# Edit by edit: a nanobody against a GNAT-family acetyltransferase

The target is an acetyltransferase of the GNAT family from *Halapricum*.

Target sequence: MTDVSVRTAGPDDAGSILEVKRAAISELAASAYTDEQVHAWAPADSALEEYRAATTTDTFQVLVAHGDEPVVGYGVLHTDDCRIEGLFVHPSRARAGIGARLLGHLEANAALLGCRRLSVISSRNATAFYESQGYDRLEDRAREIDGVELEFVLLEKPFRH

Starting nanobody, numbered sequentially along the chain: QVQLVESGGGLVQAGGSLRLSCAASGRGSFNYEMGWFRQAQGKEREFVATISKFGGNTYYTNSVKGRFTISRDDATNTVYLQMNSLKPEDTAIYYCAATSRLYSGVLSYENDYNYWGQGTQVTVSS

Modelled complex:
């Protein structure tokens, strides 16, 4: 579980990003969410253009983790709002520290942009990960996706420059 | 900064039709999910309809399904709400909303929308 590098994503990474997100969310079905919730939350192929566009705008910073193999993780920072929009690791590589490594890169970039804090709306089962990285739980946050309500948690971490 | 400008509101008799328009402008506005919310006097603002950033997915609140159609024209960065078979209970201020969140699917809770228009009044008389 070595030889993983982090780089800025380009538009050609959008398909791999969606596959990582889809795989990670499908794993959550047994642990945290109903099948209906997983189905609504997991990205459809129609999201491809949305993720491709995200790699070409200043609104988002999109990072991918990769080795000799395809992309195995990604993270997204909303640069104006100092917010993590997504952080996902492929289930096959989930316990290799890739999430913490991606998060470290996003936090470093947020600090360079002048963010005083970084927020995230996390799945219920990922809250312990963020808490271990210094995030404080602020409140429960419901989100309705394609008409299905999912329970998330808002967390936040204050920064020093 | 994204600006949203609604138009097309007015007074209409029950059973009539109106088409609302919402033009979005500003940096990054072309890639936003857009939707409509409404607020009747004395009530909380409620979701009406939303359309995905690239027009592939739509979602409607149950009370408007089959009567309202949301659509978007990406060339003009404009979202429309065609409202048919209007009822007095459709009377409200209608707000255009947009979100810069990166997600899959369509979002229907107002807390996920970052940008809001000033609203346009729709009044349906009996």
């Amino acid at each position: 579980m070595t030889d993983v590098s982090v780089r800025t994503a380009g538009p050609d990474d959008a398909g791999s990003i969606l596959e990582v997100k889809r795989a990670a969310i499908s794993e959550l079905a047994a642990s945290a969410y109903t099948d209906e919730q997983v189905h609504a939350w997991a990205p459809a192929d129609s999201a491809l253009e949305e993720y491709r566009a995200a790699t070409t705008t200043d609104t988002f910073q999109v990072l991918v983790a990769h080795g000799d193999e395809p992309v195995v993780g990604y993270g997204v920072l909303h640069t104006d709002d100092c917010r993590i929009e997504g952080l996902f690791v492929h289930p096959s590589r989930a316990r290799a520290g890739i999430g913490a490594r991606l998060l470290g890169h996003l936090e470093a970039n947020a600090a360079l942009l002048g963010c005083r804090r970084l927020s995230v709306i996390s799945s219920r089962n990922a809250t312990a990960f963020y808490e271990s990285q210094g995030y404080d739980r602020l409140e429960d946050r419901a989100r309705e996706i394609d008409g299905v309500e999912l329970e998330f948690v808002l967390l936040e971490k204050p920064f020093r420059h | 900064q994204v600006q949203l400008v609604e138009s097309g509101g007015g007074l209409v008799q029950a059973g009539g039709s109106l088409r609302l328009s919402c033009a979005a402008s500003g940096r990054g506005s072309f890639n936003y999910e857009m939707g409509w919310f409404r607020q009747a006097q004395g009530k909380e603002r409620e979701f009406v309809a939303t359309i995905s950033k690239f027009g592939g997915n739509t979602y409607y609140t149950n009370s408007v399904k089959g009567r309202f159609t949301i659509s978007r024209d990406d060339a003009t960065n404009t979202v429309y709400l065609q409202m048919n078979s209007l009822k007095p209970e459709d009377t409200a201020i209608y707000y255009c909303a947009a979100t810069s969140r990166l997600y899959s699917g369509v979002l229907s809770y107002e807390n996920d929308y970052n940008y809001w228009g000033q609203g346009t009044q729709v009044t349906v008389s009996s």

All structures and binding outcomes described here were computed from models, and none has been tested in the laboratory.

## Trial 1: L102Y/D112Y

This trial made two replacements in the third binding loop (CDR3), L102Y and D112Y. The pair scored far below the parent sequence, which stayed in place. Binder Leu102 had sat among target residues Glu50, Tyr51, Ala54, Phe60, Val76 and Glu85, with its backbone hydrogen-bonded to Glu85. Binder Asp112 had formed a salt bridge with target Arg143. With both tyrosines in, the model settled on no reliable arrangement. Tyrosine carries no negative charge to offer Arg143, which may be part of the problem, but the pair can't be separated here.

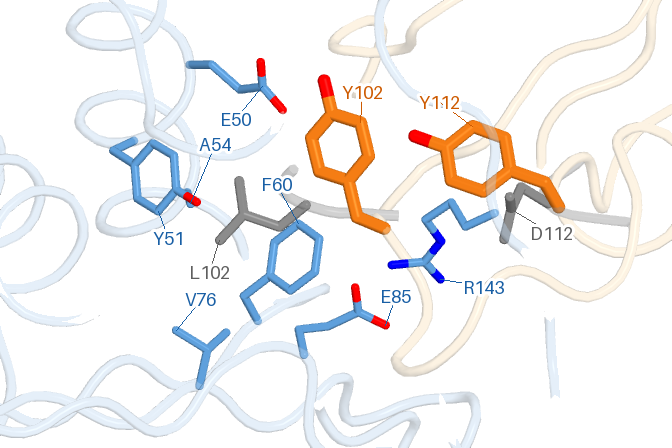
L102Y/D112Y laid onto the earlier design's pose, with the old side chains in gray, the new ones in orange and target residues, including Tyr51, Phe60 and Arg143, in blue. The close-ups each come from a single predicted structure, whose polar contacts are dashed; the text follows the consensus of the predictions, so the two can differ.

## Trial 2: S108D

Another CDR3 position, Ser108, became aspartate. By the model, S108D was far less likely to bind, and the parent sequence was kept. Ser108 had paired with target Glu144 twice over, through its backbone and through its side-chain hydroxyl. The variant gave no dependable pose to compare. A likely reason is charge: aspartate and Glu144 are both negative and should repel each other.

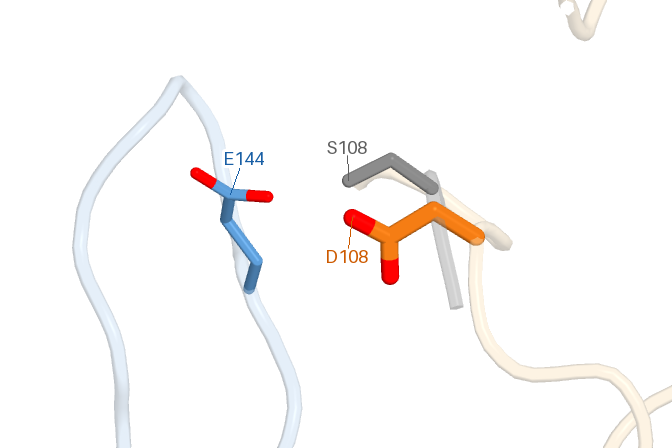
S108D beside target residue Glu144.

## Trial 3: D112W

Here Asp112 was replaced alone, by tryptophan. D112W was predicted to bind far more weakly than the parent sequence, which remained unchanged. The aspartate had rested against target Arg143 and formed a salt bridge with it; the tryptophan variant had no trustworthy placement. Tryptophan is large and uncharged, so the loss of a negative partner for Arg143 probably matters.

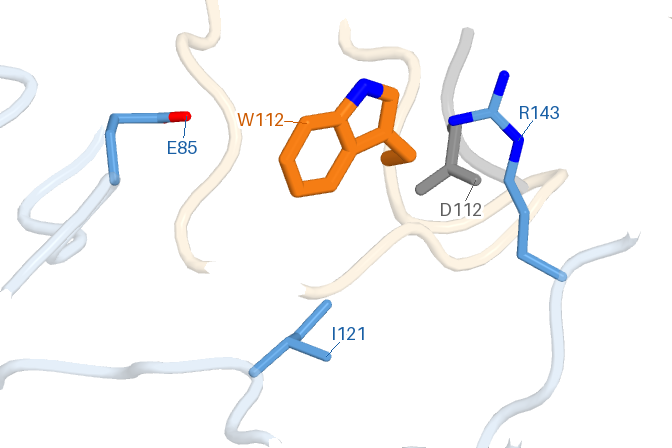
D112W near target residues Glu85, Ile121 and Arg143.

## Trial 4: F54I/V106F/Y109K

Three replacements came together: F54I in the second binding loop (CDR2), and V106F and Y109K in CDR3. The triple scored far below the parent sequence and was not carried forward. Phe54 had lain against target Glu49 and Glu50. Val106 had made backbone hydrogen bonds with Asp146, while Tyr109 had covered Ala142, Arg143 and Glu144 and hydrogen-bonded to Glu149. The model lost confidence in the whole arrangement, so the contacts can't show which change did the damage.

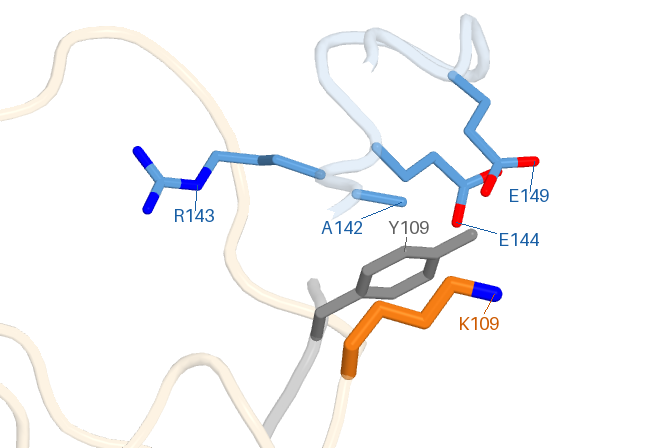
The Y109K replacement near target residues Ala142, Arg143, Glu144 and Glu149.

## Trial 5: N57Q

Asn57, in CDR2, became glutamine. N57Q scored about level with the parent sequence, so the parent was retained. Asn57 had only brushed target Ser46, and Gln57 only brushed Asp146. Elsewhere, binder Lys53 lost its salt bridge with Glu50. The two side chains share the same amide chemistry and differ slightly in length, which fits the small effect at an edge position.

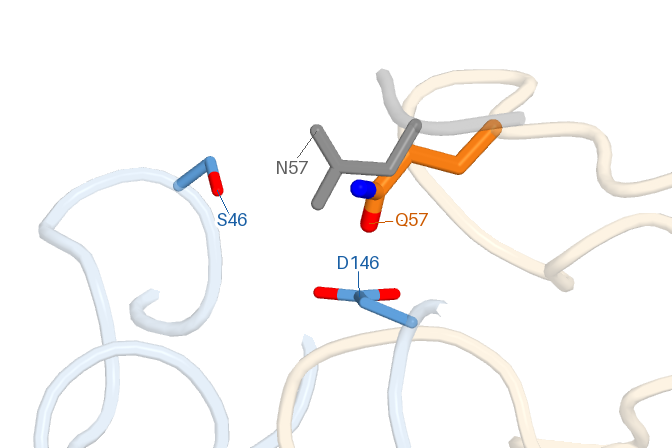
N57Q with target residues Ser46 and Asp146.

## Trial 6: L102M/Y103W

Two neighbors in CDR3 changed at once, L102M and Y103W. Together they were predicted to bind more weakly than the parent sequence, which stayed. Met102 kept most of leucine's surroundings and its backbone hydrogen bond to Glu85, but lost contact with Val76. Tyr103 had made only marginal contacts, whereas Trp103 lay against target Arg143 and Phe152. The binder also shifted, and Lys53 and Tyr59 lost their contacts with Glu50 and Gly147. Perhaps the bulk of tryptophan drove that shift, though the pair leaves this open.

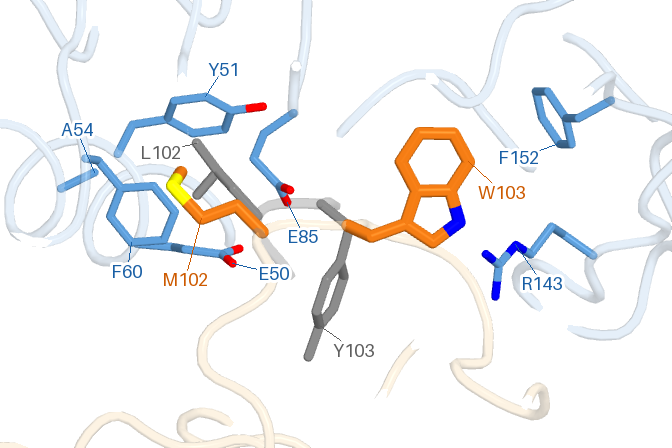
L102M/Y103W among target residues including Tyr51, Phe60, Arg143 and Phe152.

## Trial 7: L102F/Y103W

This pair kept Y103W but joined it to L102F. By the model it was far less likely to bind than the parent sequence, and it was set aside. Leu102 had again been the well-buried residue, surrounded by Tyr51, Ala54, Phe60 and Val76 of the target, and no firm pose emerged for its replacement. Phenylalanine is bulkier and more rigid than leucine, so it may not fit that pocket, but Trp103 could share the blame.

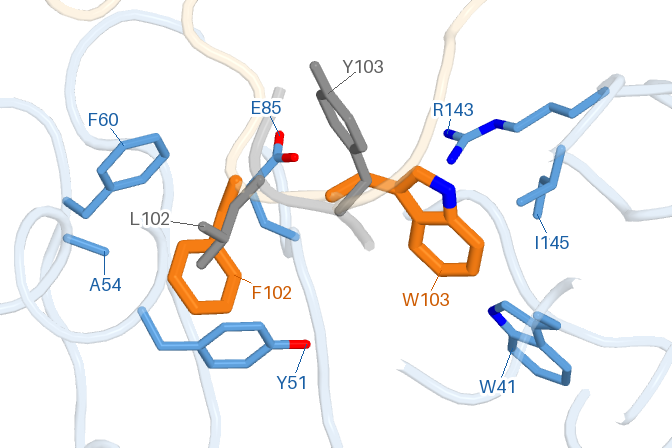
L102F/Y103W near target residues including Trp41, Tyr51, Phe60 and Arg143.

## Trial 8: R101I/V106P/Y109K

Three CDR3 residues were replaced: R101I, V106P and Y109K. The outcome was a score far below the parent sequence, which was left as it was. Arg101 had formed a salt bridge with target Glu85 while lying close to the like-charged Arg83, Arg141 and Arg143. Val106 had held Asp146 through its backbone, and Tyr109 had reached Glu149. None of this could be traced in the variant, which had no convincing pose. Proline lacks the backbone N–H of other residues, so V106P may have disturbed the pairing with Asp146; the trial doesn't isolate it.

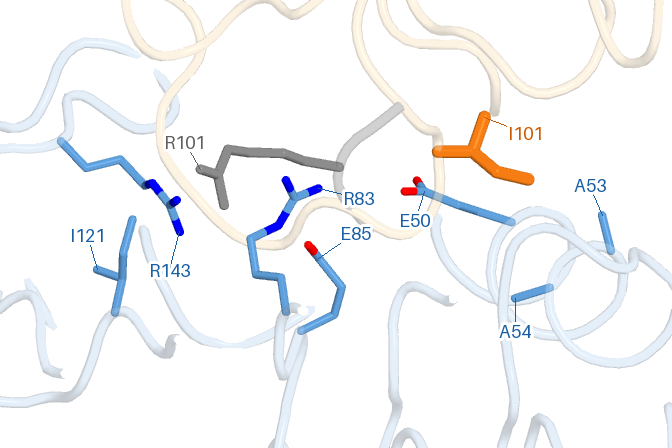
The R101I replacement laid onto the earlier design's pose, near target residues including Arg83, Glu85 and Arg143.

## Trial 9: S29P/S52K/S100T

The three replacements were S29P in the first binding loop (CDR1), S52K in CDR2 and S100T in CDR3. The triple scored above the parent sequence and became the new parent. Ser29 and Pro29 both lacked steady contact with the target. Ser52 had none either, but Lys52 formed a salt bridge with Glu50, while neighboring Lys53 gave up its own. Thr100 kept serine's hydrogen bond to His78. Opposite charges make Lys52 a plausible contributor, though the gain belongs to the set.

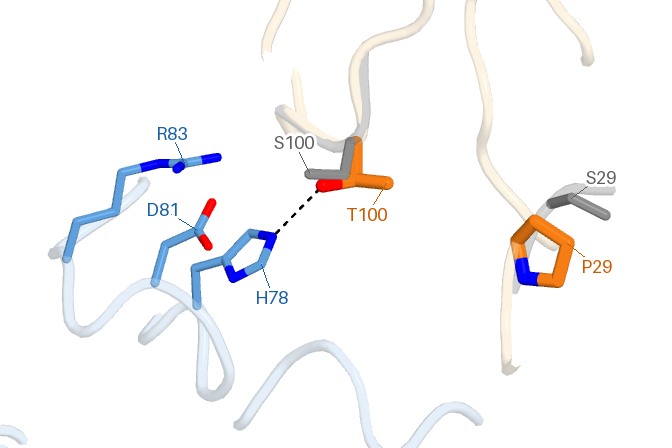
S29P and S100T, with target residues His78, Asp81 and Arg83.

## Trial 10: N31D/S108E

N31D in CDR1 was combined with S108E in CDR3. Against the new parent sequence, the pair was predicted to bind far more weakly, and it went no further. Asn31 had made no steady contact, while Ser108 had paired with target Glu144 through backbone and side chain. The model offered no reliable pose for the variant. Glutamate would bring a second negative charge up to Glu144, a likely source of repulsion, but N31D was not tested separately.

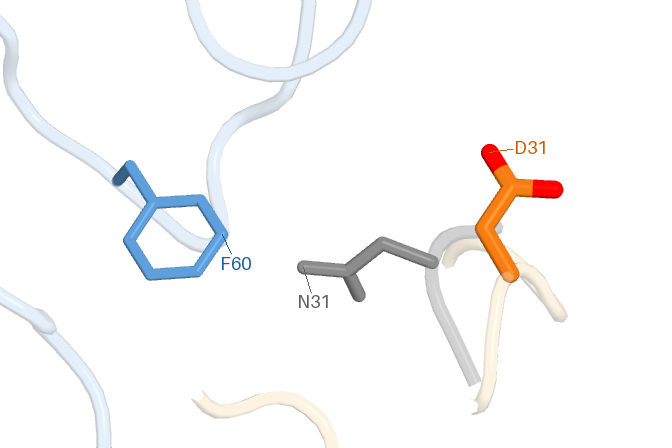
The N31D replacement laid onto the earlier design's pose, near target residue Phe60.

## Trial 11: S108R

Ser108 now became arginine, the opposite charge. S108R scored below the parent sequence, so the serine stayed. Arg108 did form a salt bridge with target Glu144, but serine's backbone pairing there was lost, and Val106 took up a backbone bond with Glu144 instead. Farther off, Lys52 lost its salt bridge with Glu50 and Tyr59 its contact with Gly147. Arginine is much larger than serine, and making room for it may have cost more than the new charge pair returned.

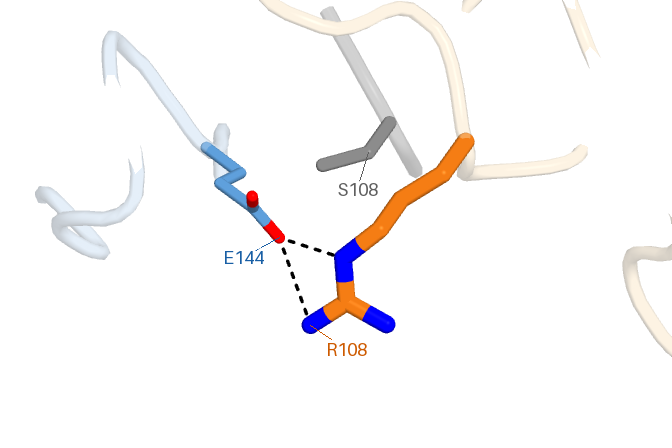
S108R beside target residue Glu144.

## Trial 12: Y109K

Y109K was tried alone. It came out roughly equal to the parent sequence, and tyrosine was kept. Tyr109 had covered Ala142, Arg143, Glu144 and Glu149 and hydrogen-bonded to Glu149. Lys109 still touched Arg143 and Glu144 and formed a salt bridge with Glu149, while Leu107 and Asp112 lost some contact with Arg143. Lysine's positive charge suits Glu149, which may offset the lost aromatic surface.

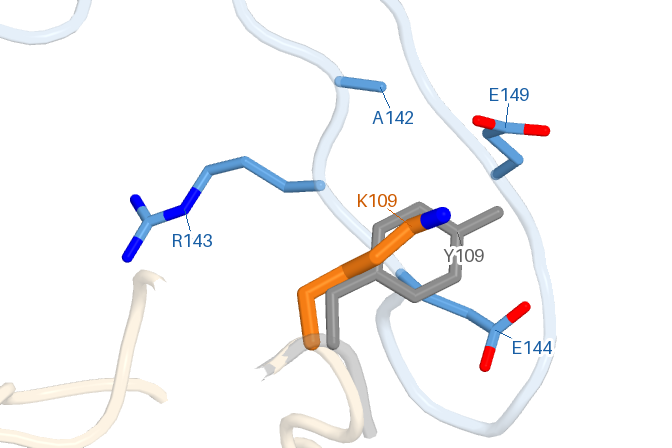
Y109K near target residues Ala142, Arg143, Glu144 and Glu149.

## Trial 13: Y103I

In CDR3, Tyr103 became isoleucine. Y103I was more likely to bind, by the model, and became the parent sequence. Both side chains rested on target Ile145. With isoleucine in place, the backbone of neighboring Leu102 gained hydrogen bonds to Lys21 and Tyr51, while Leu107 lost contact with Arg143 and Asn114 its hydrogen bond to Asp81. A compact, greasy side chain is a natural match for Ile145, which may explain part of the gain.

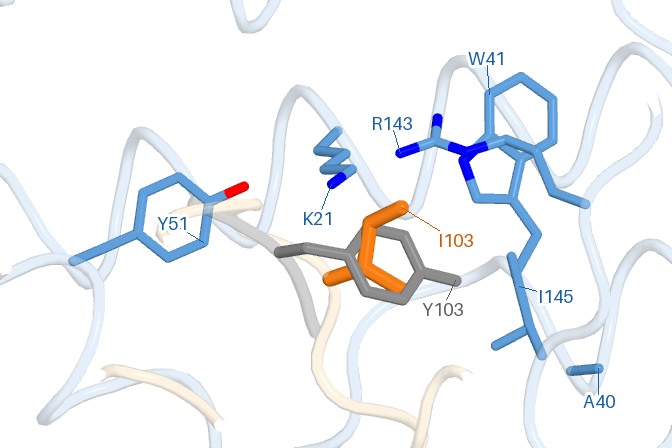
Y103I with target residues including Lys21, Trp41, Tyr51 and Ile145.

## Trial 14: V106F

V106F was tested by itself. Its score was close to that of the parent sequence, and valine was retained. Both residues made the same backbone hydrogen bonds with target Asp146, although Phe106 lost valine's side-chain contact there. Lys52 also lost its salt bridge with Glu50. Since the bonds to Asp146 come from the backbone, they probably tolerate a change of side chain.

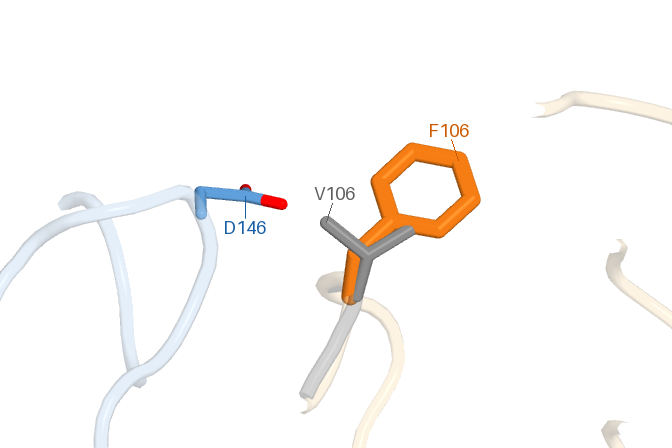
V106F beside target residue Asp146.

## Trial 15: S104M/L107Y

Two CDR3 replacements, S104M and L107Y, were made together. They scored far below the parent sequence, which did not change. Ser104's side chain had hydrogen-bonded to the backbone of target Ala44 and rested on Ala47; Leu107 had only grazed Glu144 and Ile145. The variant had no well-defined pose. Both new side chains are larger, so crowding is a reasonable guess, without showing which one is responsible.

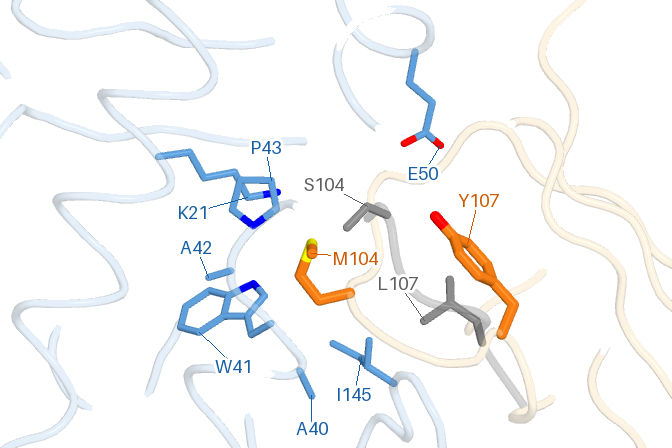
S104M/L107Y laid onto the earlier design's pose, near target residues including Trp41, Pro43, Glu50 and Ile145.

## Trial 16: S104G/N114D

Position 104 changed again, to glycine, alongside N114D near the end of CDR3. The pair was predicted to bind more tightly than the parent sequence and replaced it. Ser104's side-chain bond to Ala44 disappeared, but Gly104 made a backbone hydrogen bond to Glu50. Asn114 had touched Asp81 and Arg83 only lightly; Asp114 formed a salt bridge with Arg83 despite lying near the like-charged Asp81. Arg101 lost its salt bridge with Glu85. The new charge pair with Arg83 may help, but the two replacements were not separated.

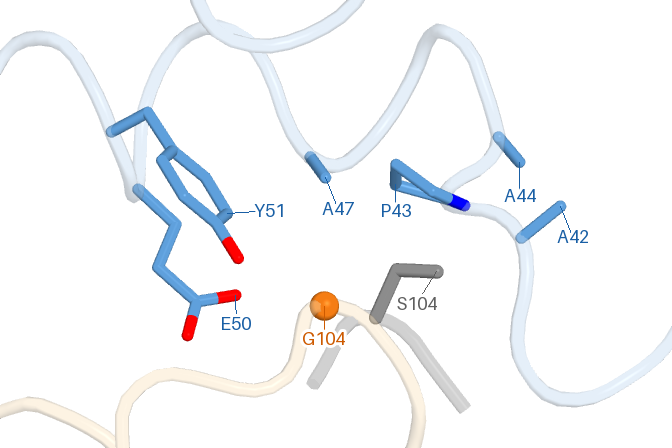
The S104G replacement near target residues including Ala44, Ala47, Glu50 and Tyr51.

## Trial 17: F30L

Phe30, in CDR1, became leucine. F30L scored about the same as the parent sequence, which was kept. Phe30 had no steady contact with the target, and Leu30 only skimmed Thr57 and Thr59. With so little touching at this position, a small effect is unsurprising.

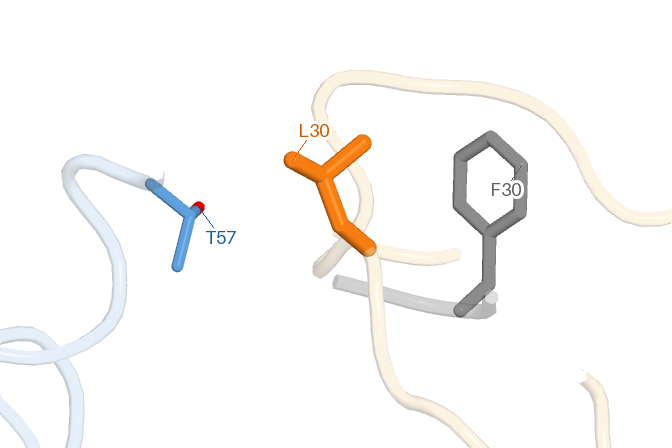
F30L near target residue Thr57, with the old binder laid onto the new pose.

## The final sequence

The parent sequence left after the last trial is the overall best. It carries S29P, S52K, S100T, Y103I, S104G and N114D, and scored far above the starting nanobody.

Final nanobody: QVQLVESGGGLVQAGGSLRLSCAASGRGPFNYEMGWFRQAQGKEREFVATIKKFGGNTYYTNSVKGRFTISRDDATNTVYLQMNSLKPEDTAIYYCAATTRLIGGVLSYENDYDYWGQGTQVTVSS

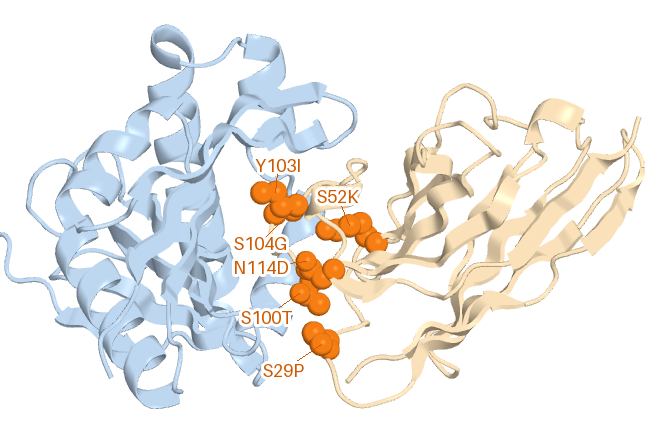
The whole final complex, with the target in pale blue, the binder in pale orange and the side chains that differ from the start as orange spheres.

## What this target wants from a binder

The predictions favor a CDR3 that fills a greasy pocket and matches the charges around it. Leucine at 102 occupies the pocket formed by Tyr51, Ala54, Phe60 and Val76. Tyrosine, phenylalanine and methionine there all accompanied lower scores, though always with a second replacement. Next door, isoleucine at 103 suits Ile145; tryptophan appeared only in weaker pairs.

Position 108 calls for a small, polar serine facing Glu144. Acidic replacements fared far worse, and even oppositely charged arginine lost ground. Position 112 should keep its aspartate for Arg143: tryptophan alone was heavily penalized. Aspartate at 114 may add a similar partner for Arg83, and glycine at 104 appears acceptable, but those two arrived together. Large side chains at 104 look risky, with the same caution.

In CDR2, lysine at 52 can meet Glu50, although its benefit was never isolated from S29P and S100T. Other positions are more forgiving. At 109, tyrosine or lysine can reach Glu149, and at 106, valine or phenylalanine preserves the backbone bonds to Asp146, while proline is a doubtful choice. Positions 30 and 57 offer little leverage. Overall, the predictions favor keeping leucine 102, serine 108 and aspartate 112, and avoiding added bulk or mismatched charge around them.